A methionine in a loop just past the end of a β-strand marks this site on a PX domain-containing protein from Stentor coeruleus, the target of a 67-residue minibinder. Every structure here, and every judgment that a change strengthens, weakens or maintains binding, comes from computation rather than measurement.

Target sequence: MEIGIPYIRTIMNENDPYIVYKVEVKFRNWKNSVEKRYSEFLELHREMKMVRKILHTRLPRFPGKHVWKRFMHTFSADDIEERRVGLEEYLRMLAVTECARSTEYFPGFLEMPLEIREEYIIKKD

Starting binder: MKKFSIEMDQFFKRDKETGEPYVLVNIFAEEEETGELYKYTIRIPAEEHSIKRLIEISKEIREELNK

Predicted structure:
Amino acid sequence: MEIGIPYIRTIMNENDPYIVYKVEVKFRNWKNSVEKRYSEFLELHREMKMVRKILHTRLPRFPGKHVWKRFMHTFSADDIEERRVGLEEYLRMLAVTECARSTEYFPGFLEMPLEIREEYIIKKD
Amino acid sequence: MKKFSIEMDQFFKRDKETGEPYVLVNIFAEEEETGELYKYTIRIPAEEHSIKRLIEISKEIREELNK
């Protein structure tokens, strides 16, 4: 699986801009592009931690573990880029884990179609 | 008067000749009533880039497109 976050997009609502990360993925003959907010990465990691607890395996470190929350308008270019790179690395390492391949959470995050999920998800029994 | 949906794509780059970091910003402004699309491309030195700066740019675009 090839996965990356090549750029970010800011949605410029007049009073409440927000950032989405452009996630691009390629797996065999399937490719996709999805837009995810940071909170959606946090939720994915929370889901992966629940799966890790059941499977007794390891997960990659989630970026921003030591980054204090800031108001969005105070984020510098370096802060934004550090997060993009950290999230990109997290996804690349996660994609090959047992946790990611054992449930629908990670395939769902990528909006993976059912036929591709059958190729990605580890079959039990 | 006119309302626009504005989206900005940000690519973090370095100038190949000078090594200076910058952000390439592709801006898409769509008028909500008509669907007419306006596109802009700008470079922002990395040291000057922030969400606050992008908010300022979006306000300037909204003002310009309204006359």

That methionine is target Met12, and binder Ile6, Met8, Leu54, Ile55 and Ser58 gather around it. The binder's first strand pairs with the target's strand, its residues 6, 8 and 10 making backbone hydrogen bonds to target Met12, Thr10 and Ile8. Further along, the binder meets a helix carrying target Ala77, Ile80 and Glu81. Each variant makes one substitution in the baseline, the best binder so far, which at first is the starting design.

F11Y adds a hydroxyl to binder Phe11, a first-strand residue resting against target Tyr7. Predicted affinity is essentially unchanged. The tyrosine keeps the same partner, so the ring probably does the work and the hydroxyl adds little. A tie like this leaves the baseline in place.

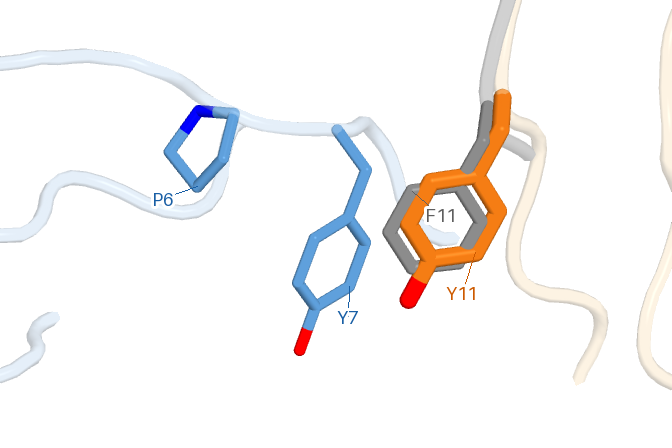
F11Y beside target Pro6 and Tyr7, with the old side chain in gray, the new one in orange and target residues in blue. The close-ups each come from a single predicted structure, whose polar contacts are dashed; the text follows the consensus of the predictions, so the two can differ.

D9Y replaces binder Asp9, which lies on the same strand, touches target Tyr7 and forms a salt bridge with target Arg9. Predicted affinity decreases, and the aspartate stays. The variant cannot be placed reliably on the target, but losing the charge that pairs with the arginine is a plausible cause.

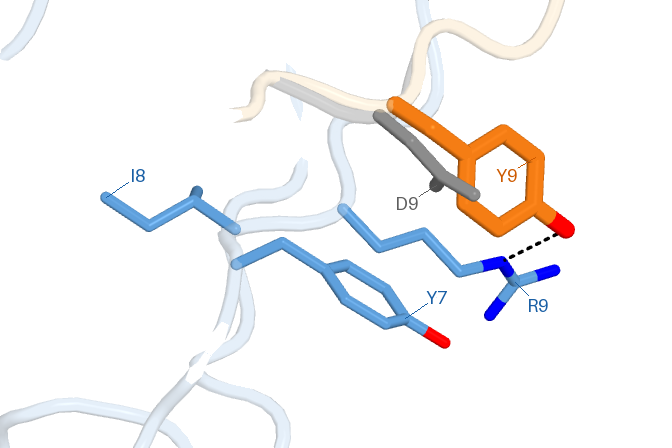
D9Y with target Tyr7, Ile8 and Arg9.

I6Y puts an aromatic ring in place of binder Ile6, which both leans on target Met12 and hydrogen-bonds to its backbone. The variant ties with the baseline in predicted affinity. Tyrosine preserves both interactions. Elsewhere, binder Ser5 reaches target Asn13, while binder Glu7 leaves target Ile11 and binder Ile55 and Ser58 leave target Met12, so gains and losses may cancel.

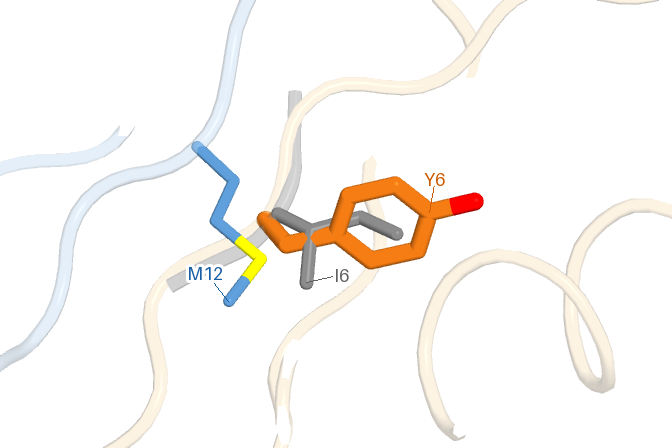
I6Y next to target Met12.

F11W enlarges the ring that binder Phe11 lays against target Tyr7. Predicted affinity holds steady. Tryptophan covers target Pro6 as well as Tyr7, but the added surface apparently brings no net benefit.

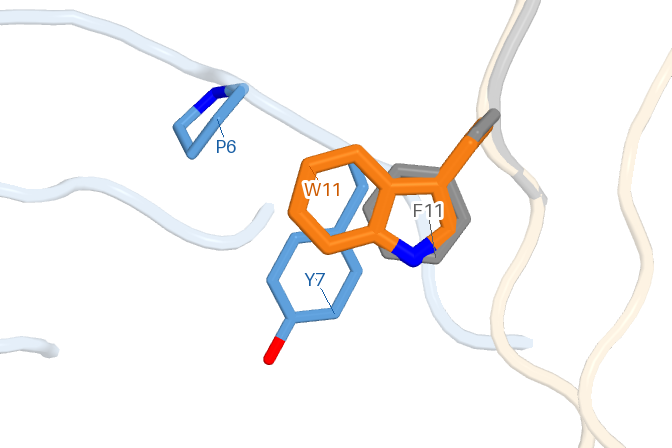
F11W with target Pro6 and Tyr7.

F12W makes the same exchange at binder Phe12, which sits between Ile8 on the target's strand and Ala77, Ile80 and Glu81 on its helix. There is no appreciable change in predicted affinity. The larger ring meets the same residues, suggesting that phenylalanine already covers the useful surface.

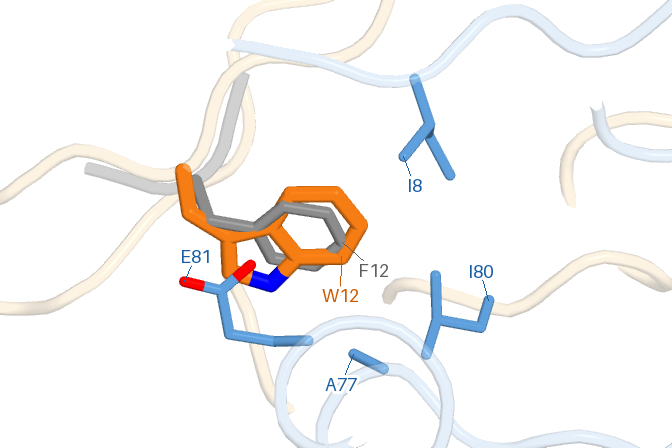
F12W among target Ile8, Ala77, Ile80 and Glu81.

H49Y alters a binder loop, where His49 touches target Ala77. Predicted affinity increases greatly, and this variant becomes the baseline. Tyrosine keeps that contact and extends to target Ile80. A larger, less polar ring probably suits these aliphatic side chains better, though the change in contacts is modest for so large a gain.

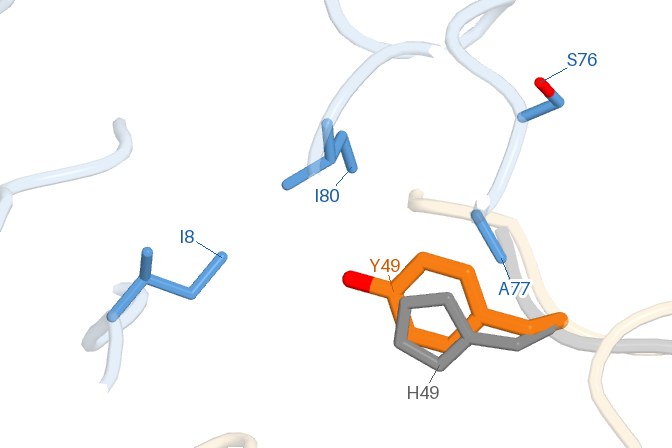
H49Y near target Ile8, Ser76, Ala77 and Ile80.

Q10H changes binder Gln10, which pairs with the backbone of target Ile8, lies against that residue and hydrogen-bonds to target Thr10. The result is an increase in predicted affinity, so the baseline now carries both H49Y and Q10H. Histidine retains those interactions and also settles against target Arg9 and Thr10. Its compact, polar ring seems to add packing without sacrificing the hydrogen bond.

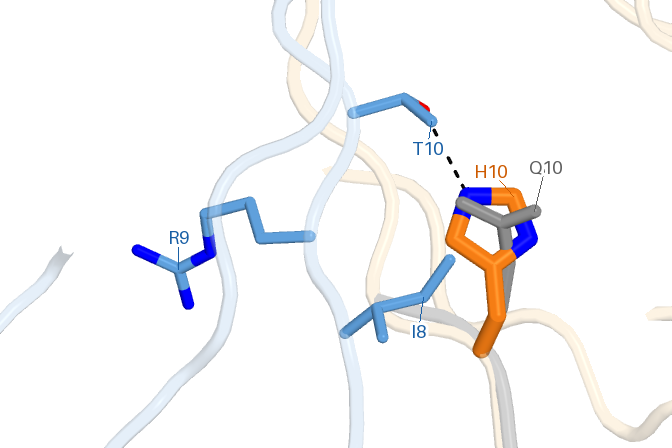
Q10H against target Ile8, Arg9 and Thr10.

L54H brings histidine into the binder's first helix, where Leu54 contacts target Met12. Predicted affinity decreases sharply, and leucine is retained. No dependable bound structure emerges. The likely reason is that a flat, polar ring is a poor replacement for leucine in the hydrophobic cluster around the methionine.

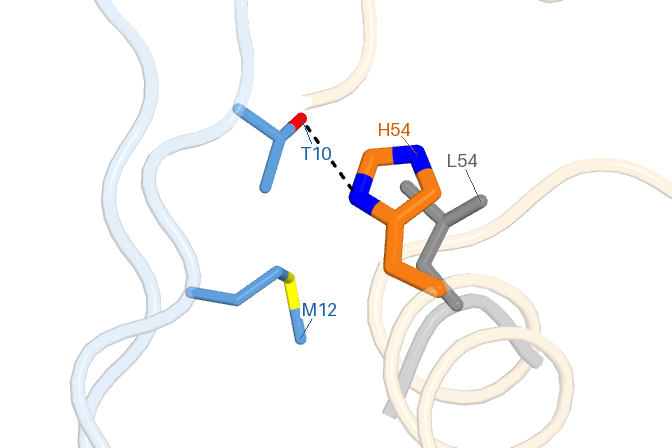
L54H with target Thr10 and Met12.

I55M swaps the neighboring binder Ile55, which in this baseline rests on target Pro17, for an unbranched side chain. Predicted affinity stays level. Methionine touches the same proline, so either hydrophobic shape appears to serve.

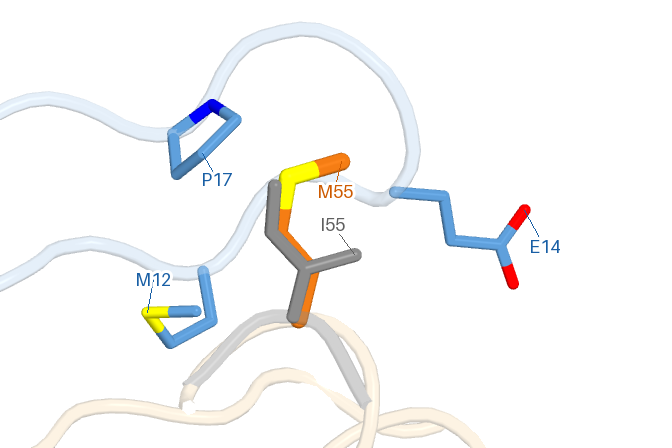
I55M near target Met12, Glu14 and Pro17.

A46F adds a ring to binder Ala46, a loop residue that only grazes target Ala77. The substitution leaves predicted affinity about where it was. Phenylalanine makes fuller contact with target Ala77 and reaches target Asp78, but a nonpolar ring may gain little beside a charged aspartate. New contacts do not always make a better design.

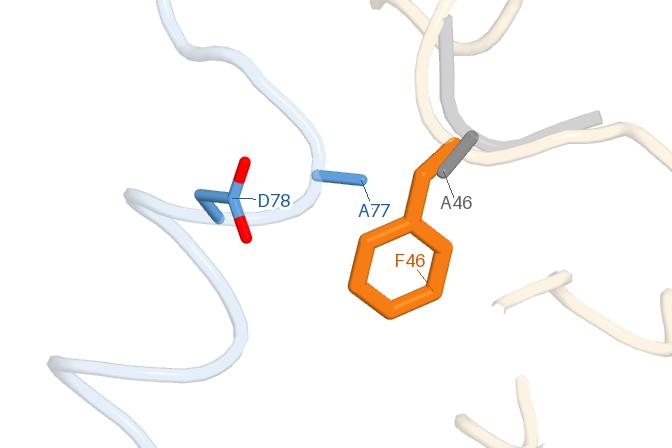
A46F beside target Ala77 and Asp78.

L24K places a positive charge on the binder's second strand, where Leu24 has no lasting contact with the target. Predicted affinity is effectively the same. Lysine also stays clear of the target, which probably explains the indifference.

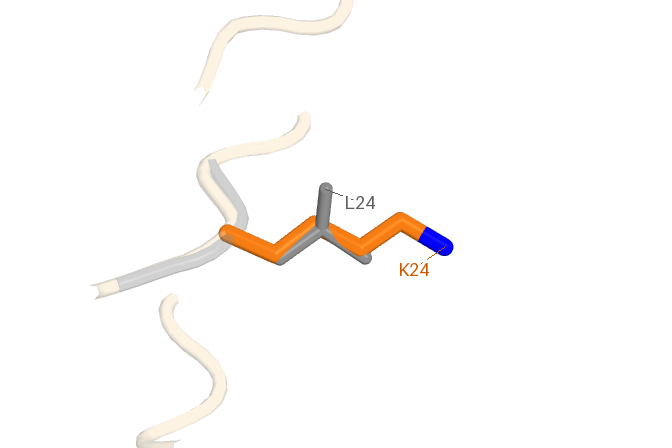
L24K, with no target residue close enough to be drawn.

F11M gives binder Phe11, the partner of target Tyr7, a flexible, sulfur-containing side chain. A large decrease in predicted affinity follows, and the variant is dropped. Methionine scarcely reaches the tyrosine, and a contact gained between binder Ile51 and target Ile19 does not compensate. Since phenylalanine, tyrosine and tryptophan perform alike here, the position seems to need a broad aromatic face, with hydrophobicity alone falling short.

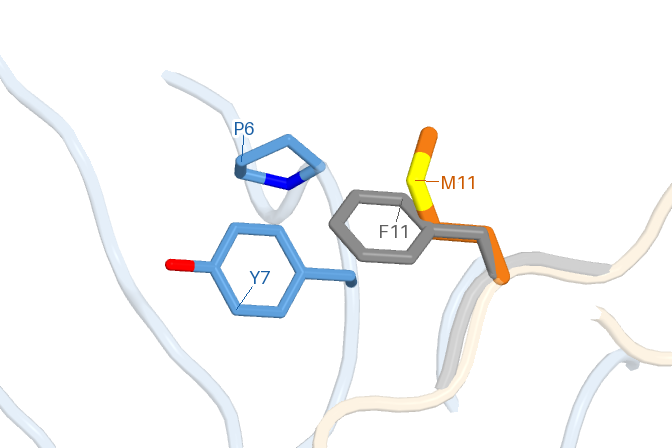
F11M with target Pro6 and Tyr7.

A46S adds a hydroxyl to binder Ala46, at the fringe of the interface by target Ala77. Predicted affinity shows no real shift. Serine brushes the alanine just as lightly, and together with A46F this suggests that the position contributes little.

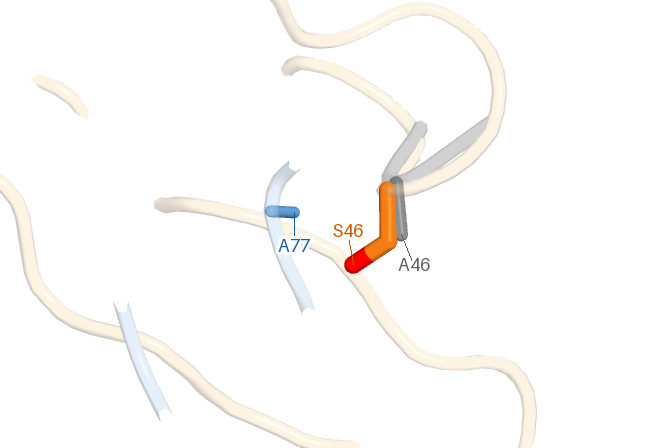
A46S near target Ala77.

H10L substitutes leucine for binder His10, which lies along target Ile8, Arg9 and Thr10 and hydrogen-bonds to the threonine. Predicted affinity decreases steeply, so histidine remains. Leucine keeps the backbone pairing and packing with target Ile8 but loses the rest. Glutamine and histidine both hydrogen-bond to target Thr10, whereas a leucine side chain cannot, which may leave the threonine's hydroxyl without a partner.

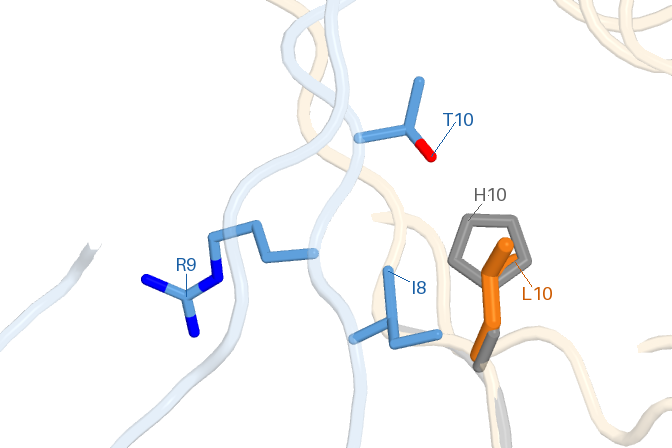
H10L against target Ile8, Arg9 and Thr10.

I6V trims a carbon from binder Ile6, beside target Met12. Predicted affinity is maintained. Valine keeps both the backbone hydrogen bond and the packing, as tyrosine does. Strand pairing depends on main-chain atoms, which may be why side-chain size matters little here.

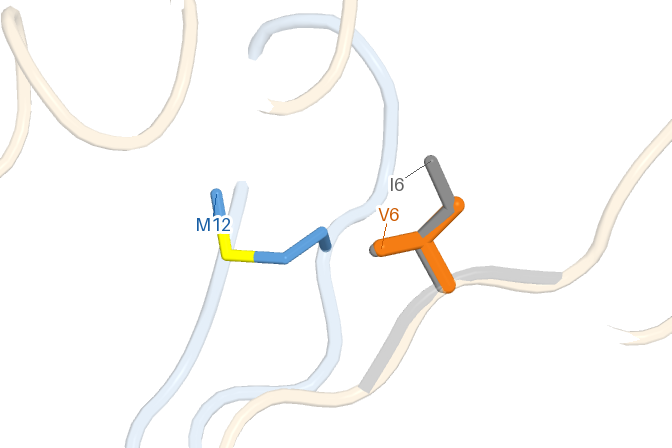
I6V next to target Met12.

D9Y is now made in the baseline containing His10 and Tyr49, where binder Asp9 still touches target Tyr7 and pairs its charge with target Arg9. Predicted affinity decreases greatly, and the substitution is not kept. This time the model shows tyrosine lying against both residues, with the salt bridge gone. Binder Glu7 also loses its packing against target Arg9 and Ile11, while binder Ile51 picks up target Ile19. Losses in both backgrounds suggest that ring contact cannot replace a negative charge opposite this arginine.

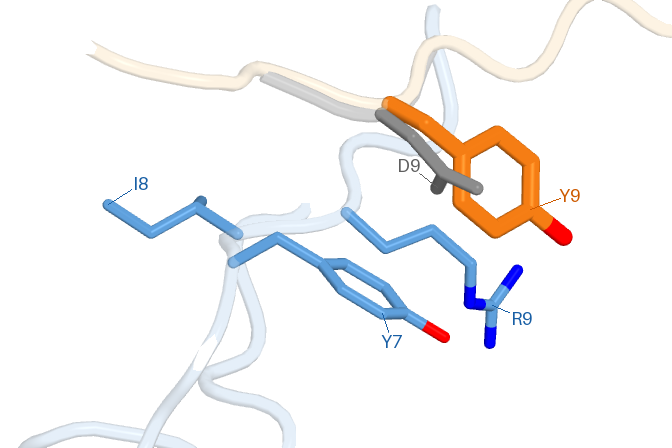
D9Y alongside target Tyr7, Ile8 and Arg9.

F12E introduces an acid at binder Phe12, whose ring nestles among target Ile8, Ala77, Ile80 and Glu81. The decrease in predicted affinity is large, and phenylalanine stays. The bound arrangement is too uncertain to read contacts from. Glutamate presumably forfeits the nonpolar packing that phenylalanine and tryptophan supply, and it may be repelled by target Glu81.

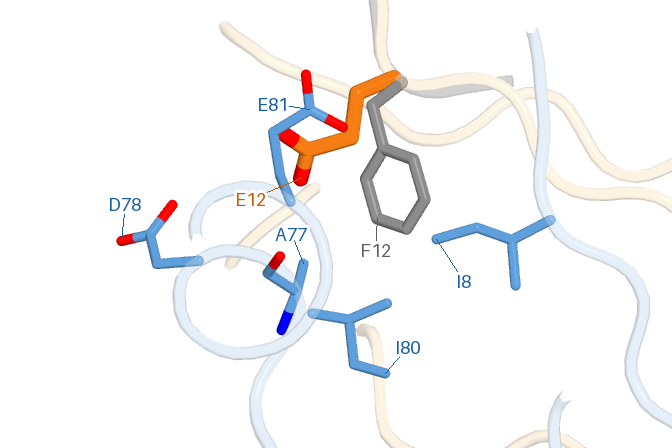
F12E among target Ile8, Ala77, Asp78, Ile80 and Glu81.

I51S puts a small polar residue in the binder's first helix, where Ile51 meets target Met72 and His73. Predicted affinity is comparable to that of the baseline, which stands. The contacts nevertheless rearrange. Serine hydrogen-bonds to the backbone of target His73 and Phe75, touches target Thr74 and Phe75, and pairs its own backbone with the latter. Binder Tyr49 gains target Phe75 and Ser76, and binder Leu54 trades target Met12 for Phe75. These new interactions may offset the lost hydrophobic packing.

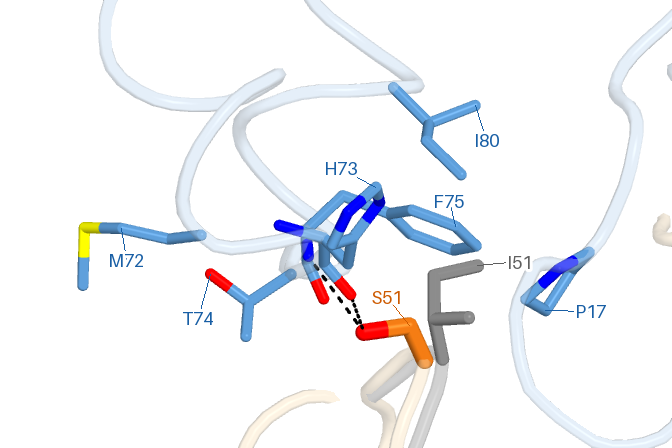
I51S with target Pro17, Met72, His73, Thr74, Phe75 and Ile80.

H10Y exchanges the ring of binder His10, the hydrogen-bond partner of target Thr10 and neighbor of target Ile8 and Arg9, for a phenol. Predicted affinity decreases by a wide margin, and the variant is set aside. With no trustworthy model of the complex, the cause is uncertain. Tyrosine may be too bulky for this spot, or hold its hydroxyl too far out to bond as glutamine and histidine do.

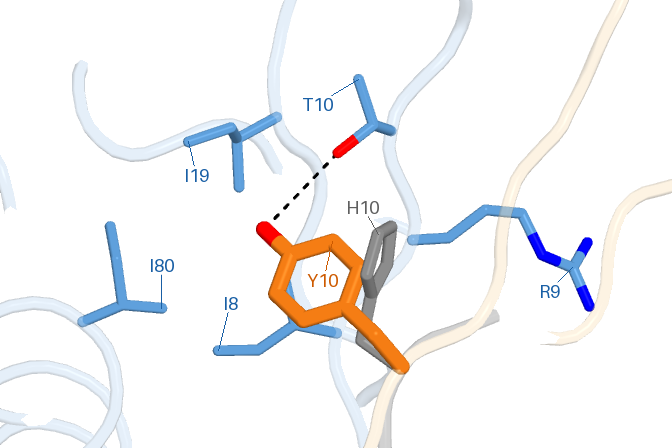
H10Y with target Ile8, Arg9, Thr10, Ile19 and Ile80.

The best design overall combines H49Y and Q10H. Its predicted affinity is far higher than that of the starting binder, and its interface is modelled with confidence. In this model binder Tyr49 rests on target Ala77 without the earlier contact to target Ile80, so that contact is at best a partial explanation for the tyrosine's benefit.

Final binder: MKKFSIEMDHFFKRDKETGEPYVLVNIFAEEEETGELYKYTIRIPAEEYSIKRLIEISKEIREELNK

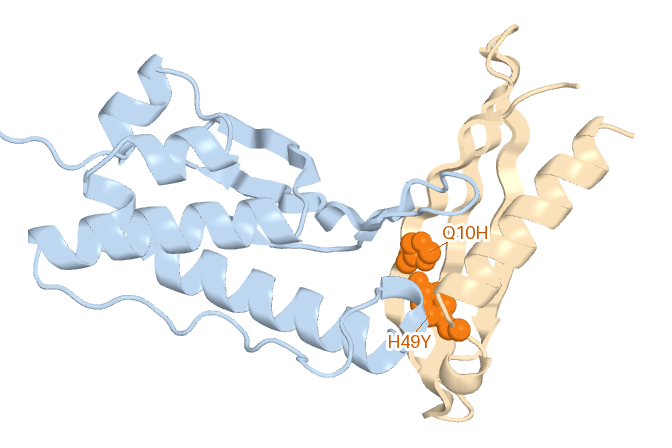
The whole final complex, with the target in pale blue, the binder in pale orange and the side chains changed by Q10H and H49Y as orange spheres.

For this target, the predictions favor a binder strand paired with the backbone from target Ile8 to Met12, with each side chain matched to its neighbor. They prefer aspartate at binder position 9, opposite target Arg9, and a compact hydrogen-bonding residue at binder position 10, best of all histidine, opposite target Thr10. They favor aromatic rings at binder position 11, against target Tyr7, and at binder position 12, between the target's strand and helix. Beyond the strand, they favor tyrosine at binder position 49 over target Ala77 and a hydrophobic leucine at binder position 54 beside target Met12. Binder positions 6, 24, 46, 51 and 55 accept the substitutions tried without predicted gain. The binder changes to avoid, by these predictions, are removing the charge at 9, placing leucine or tyrosine at 10, giving up the ring at 11, putting an acid at 12 and bringing a polar ring to 54.